Designing a minibinder against a DUF1854 protein

The starting design is a helical minibinder of 94 residues that rests mainly its first two helices against the target, a DUF1854 domain-containing protein from Yersiniaceae. All structures here are computed, and every stated effect on binding comes from a calculated interface score rather than an experiment.

Target sequence: MEIIGHSIEEFRTRAFYIDKSLVFPCILLFIKIDKGGWFSLTIDEGKCIVSLEESEPKSISLHEITDSFAYPIQKVDMLNKYAGRKLKNVMEYRLTKKDDLCIGIYLQFDSGGLSIIENDGGLSFFDGVCDEILNESQLMSSYDSLW

Starting design: MIFIKKILGGILIIKIPEWKEMGLSDEEILKLVKEEKEKAKKAKKAIKEKKKAGELNEDVARKILKEHGYDDDTIDYIIEKLIEYGLIKSSSNQ

On the binder's first helix, L8, L12 and I16 meet the target's I103, F24 and F16/F69, respectively. On its second, L30 lies against the target's I18 and S21, while K44 and K51 form salt bridges with the target's D120 and E136. Each step alters the incumbent, the best design so far, and replacements always refer to binder residues.

Step 1. What does I2W+Y85F do to the starting design? It is predicted to strengthen binding and becomes the incumbent. At the start of the first helix, I2 only grazes the target's F69 and Y71. In a shifted pose, W2 packs against the target's L95, I103 and I133 and hydrogen-bonds to E118's backbone and to E136. A large ring with a hydrogen-bond donor plausibly suits this partly greasy, partly polar site. F85, on the fourth helix, keeps the target's L101 and adds K98, so credit cannot be divided.

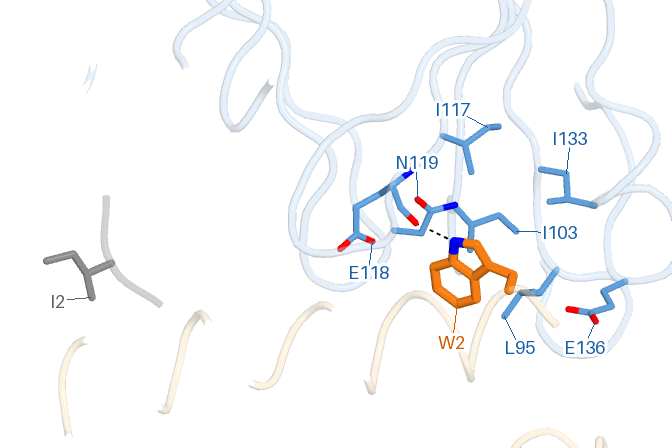
I2W near the target's L95, I103, E118, I133 and E136, with the old binder laid onto the new pose; old side chains are gray, new ones orange and target residues blue. Dashes in these pictures mark polar contacts in a single prediction; the discussion ignores those that don't recur across predictions.

Step 2. How does I16A+E27M+L30S+K34E fare? It is far inferior by the score, with no reliable pose. Binder positions 27 and 34 hardly touch the target, but I16 covers the target's F16, I18 and F69, and L30 its I18 and S21. Shrinking both probably strips away hydrophobic contact.

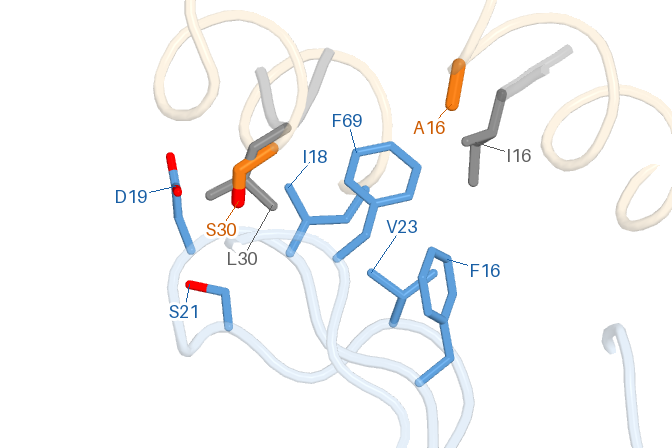
I16A and L30S overlaid on the earlier pose, near the target's F16, I18, S21 and F69.

Step 3. What follows from I29E+F85Q? Predicted binding weakens sharply, and the pose becomes uncertain. The binder's I29 sits at the edge of the target's I18 and F69, while F85 rests on its K98 and L101. Polar side chains may be poor partners for these largely nonpolar surfaces.

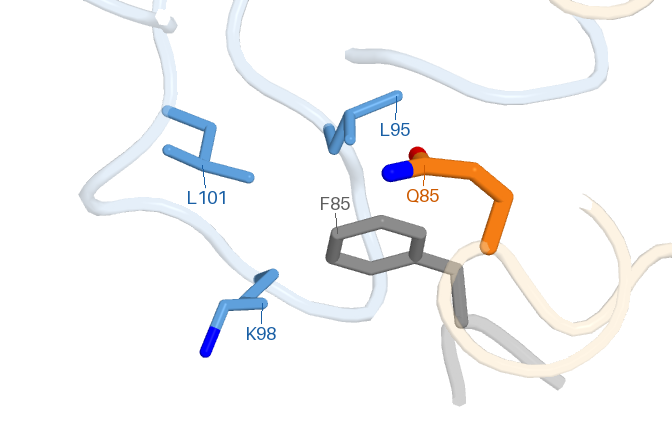
F85Q overlaid on the earlier pose, near the target's L95, K98 and L101.

Step 4. How does M1F+E27G compare? It is inferior by the score. The binder's F1 keeps a backbone hydrogen bond to the target's E136 and adds packing there, while position 27 still only brushes the target's D19. The binder's W2 trades the target's L95 for I117. These contacts offer no clear explanation, though glycine may destabilize the second helix.

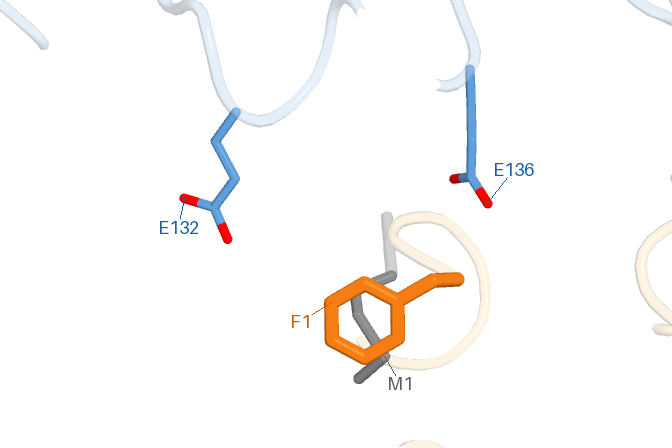
M1F beside the target's E132 and E136.

Step 5. What happens with W2S+K5L+G9Y+I29L? The model predicts much weaker binding and cannot place the binder with confidence. Serine gives up W2's broad packing, and leucine cannot keep K5's salt bridge to the target's E132. Tyrosine may also crowd the target's F24, D120 and G121, which the binder's G9 just touches. I29L is a milder change at the interface's edge.

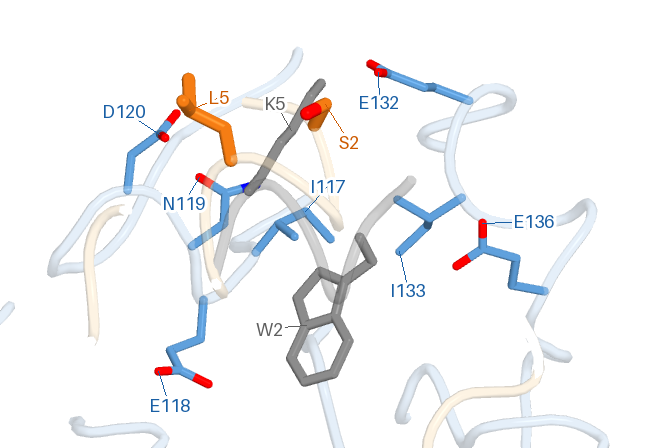
W2S and K5L overlaid on the earlier pose, near the target's E118, E132, I133 and E136.

Step 6. What is the effect of G10R+I13R+K37R+E84F? The set is superior by the score and is carried forward. Where G10 makes little contact, the binder's R10 forms salt bridges with the target's D44 and E118. R13 retains isoleucine's packing on the target's F24 and G121 and adds a hydrogen bond to G121's backbone. R37 keeps its bond to the backbone of the target's V23. F84, replacing a barely engaged glutamate, packs on the target's L101 and bonds through its backbone to K98. Arginine seems suited to this acidic face, but no replacement is isolated.

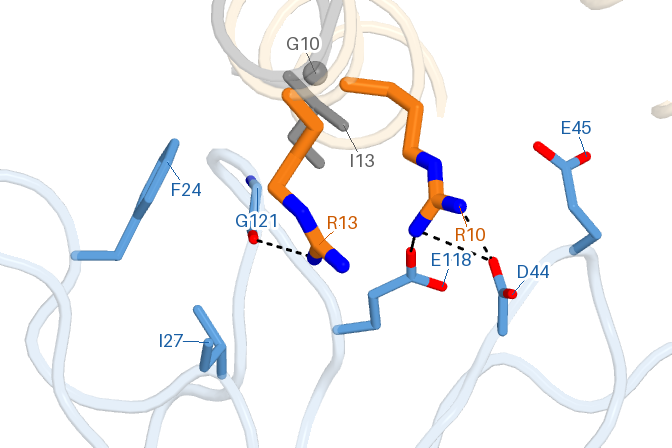
I13R and G10R with the target's F24, D44, E118 and G121.

Step 7. Where does F3H+L30V lead? It is predicted to weaken binding. The binder's F3 packs against the target's L95, I103 and E136, whereas H3 makes only a hydrogen bond to E136, probably a poor exchange for hydrophobic contact. V30 still reaches the target's I18 and S21, though the smaller side chain may contribute to the decline.

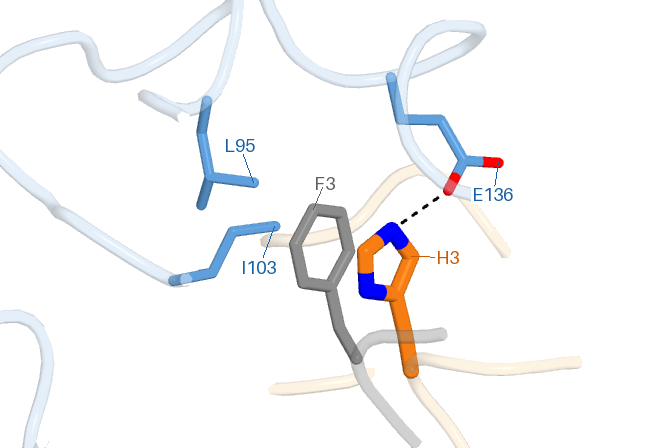
F3H beside the target's L95, I103 and E136.

Step 8. What does R10G+D26N do? Predicted binding is about unchanged, and the incumbent stays. Binder position 10 loses its salt bridges to the target's D44 and E118. On the second helix, N26 keeps the hydrogen bond to the target's S68 and turns a like-charge encounter with its D19 into another hydrogen bond. The effects may cancel, or both may be small.

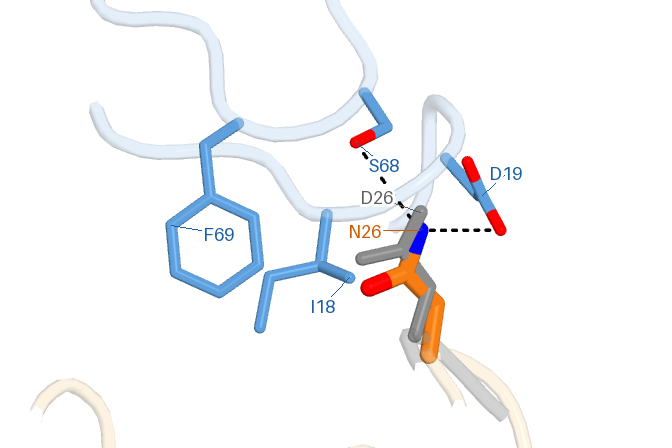
D26N among the target's I18, D19, S68 and F69.

Step 9. How does K6H+R10E+L30E+V33F turn out? It is greatly inferior by the score and has no dependable pose. K6 and R10, both salt-bridged to the target's E118, are lost. The new glutamates would sit near the target's D44 and E118 and against its hydrophobic I18, probably unfavorable in both places. F33 also adds bulk where valine just reaches the target's V23.

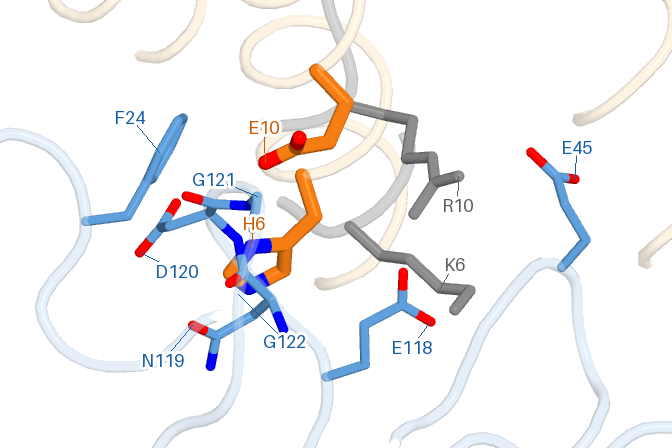
K6H and R10E overlaid on the earlier pose, near the target's E45, E118 and D120.

Step 10. What comes of F3L+K6I? The pair is predicted to strengthen binding and becomes the incumbent. The binder's L3 keeps phenylalanine's contacts with the target's L95, I103 and E136. I6 gives up lysine's salt bridge to the target's E118 but still packs against it and I103. Compact aliphatic side chains may fit this patch better, although new bonds from the binder's W2 and R37 to the target's E136 and D120 could also contribute.

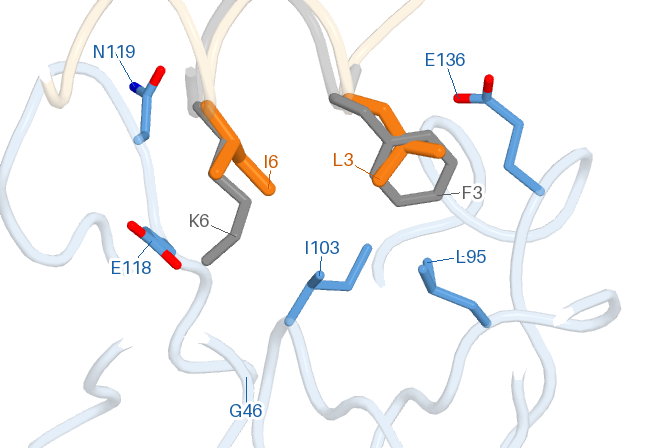
F3L and K6I with the target's L95, I103, E118 and E136.

Step 11. How does L3M+R37K compare? It is level by the score and is not adopted. The binder's M3 loses the target's E136 but keeps L95 and I103. K37 loses the salt bridge to the target's D120 but still bonds to V23's backbone. These similar side chains apparently preserve what matters.

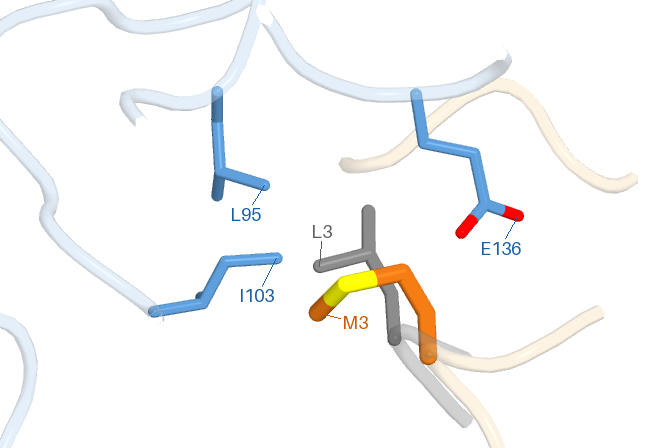
L3M beside the target's L95, I103 and E136.

Step 12. What does I4M do alone? It is superior by the score and is kept. Neither side chain at this first-helix position touches the target consistently, so direct contact does not explain the gain. A subtle adjustment of the helix is possible, since the binder's K5 and R10 gain hydrogen bonds to the backbones of the target's D120 and I43.

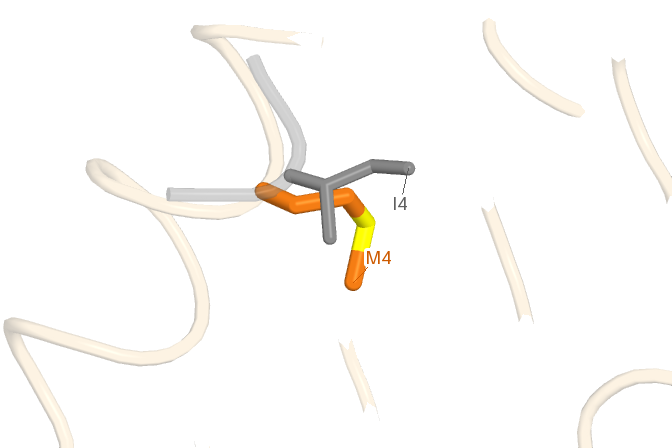
I4M, with no target residue near enough to be drawn.

Step 13. What results from L30I? Predicted binding weakens greatly. The binder's L30 packs on the target's I18 and S21, while I30 keeps I18 but exchanges S21 for D19 and S68. The two residues are equal in size and similarly hydrophobic, so shape probably matters: isoleucine branches nearer the backbone, as does the valine of step 7.

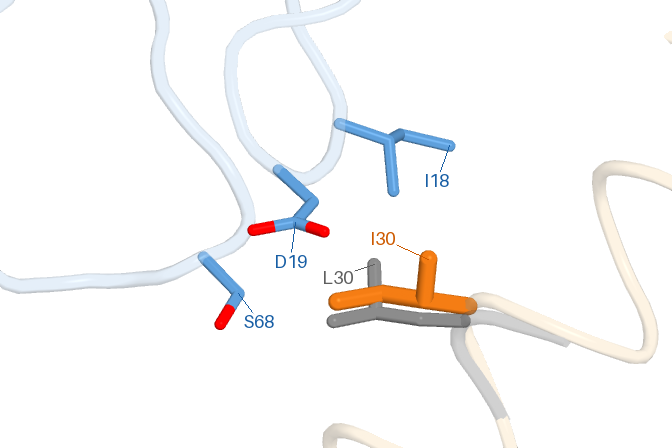
L30I near the target's I18, D19 and S68, with the old binder laid onto the new pose.

Step 14. How does W2Y+L3V+I6L+G9P fare? It is far inferior by the score, leaving the pose unresolved. Tyrosine may not fill the space W2 occupies among the target's I117, N119, F126, E132 and I133. V3 and L6 reshape the packing on the target's L95 and I103, and proline, replacing a lightly engaged glycine, probably disrupts the first helix.

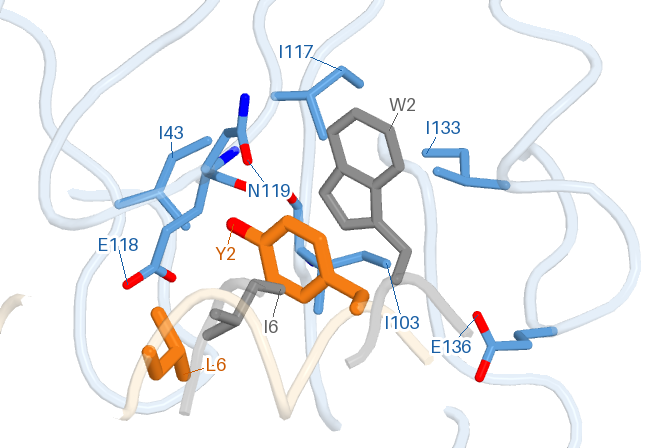
W2Y and I6L overlaid on the earlier pose, near the target's I103, I117, E118 and I133.

Step 15. What happens with L12F+K51Q? The pair is predicted to weaken binding severely, and no convincing pose emerges. The binder's K51 has no stable target contact by now, while L12 packs on the target's F24. Crowding by the larger ring at position 12 is therefore the likelier cause.

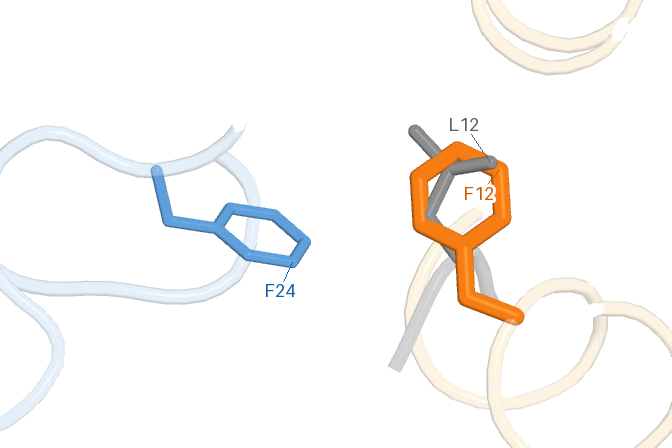
L12F overlaid on the earlier pose, beside the target's F24.

Step 16. What is the effect of L3K+K5T? It is inferior by the score and is set aside. The binder's K3 keeps the target's E136 but loses L95. T5 forfeits the salt bridge to the target's E132 and the backbone bond to D120, and the binder's W2 loses both its hydrogen bonds. The start of the helix appears to loosen its hold.

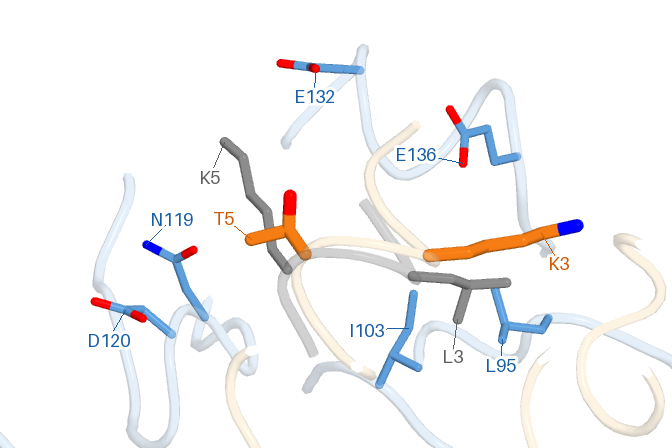
L3K and K5T near the target's L95, D120, E132 and E136.

The best design overall comes from step 12 and carries I2W+F3L+I4M+K6I+G10R+I13R+K37R+E84F+Y85F. It is far superior to the start by the score, and its interface is predicted with confidence.

Final design: MWLMKIILGRILRIKIPEWKEMGLSDEEILKLVKEEREKAKKAKKAIKEKKKAGELNEDVARKILKEHGYDDDTIDYIIEKLIFFGLIKSSSNQ

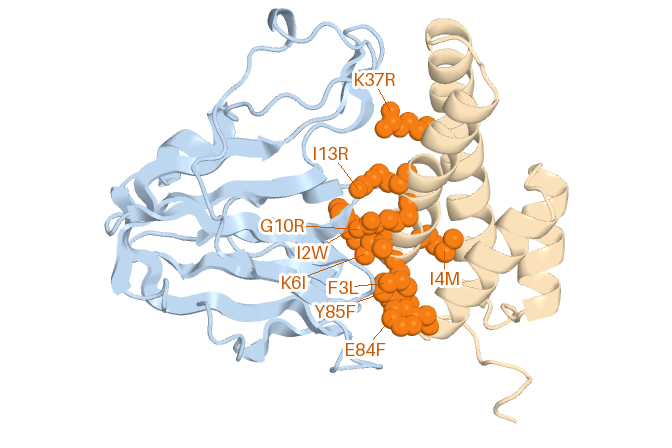
The final complex, with the target pale blue, the binder pale orange and side chains that differ from the start as orange spheres.

The predictions favor a binder that covers this target's hydrophobic patches and meets the surrounding acids with positive charge, though most positions are tested only in combination. On the first helix, they favor tryptophan at 2 against the target's I117, F126 and I133, leucine or methionine at 3 by its L95, methionine at 4, and isoleucine at 6 on its I103. Binder L12 and I16 cover the target's F24 and F16/F69, while phenylalanines at 84 and 85 cover its L101 and L95. The clearest preference is leucine at 30, against the target's I18 and S21.

Among polar contacts, the predictions favor binder K5 by the target's E132, R13 by its G121, and arginine or lysine at 37 by its V23. Binder R10 pairs with the target's D44 and E118, but may be dispensable when position 26 is asparagine. They suggest avoiding isoleucine at 30, polar or undersized residues on the hydrophobic patches, acids facing the target's acids, extra bulk at 9 or 12, and proline within the first helix.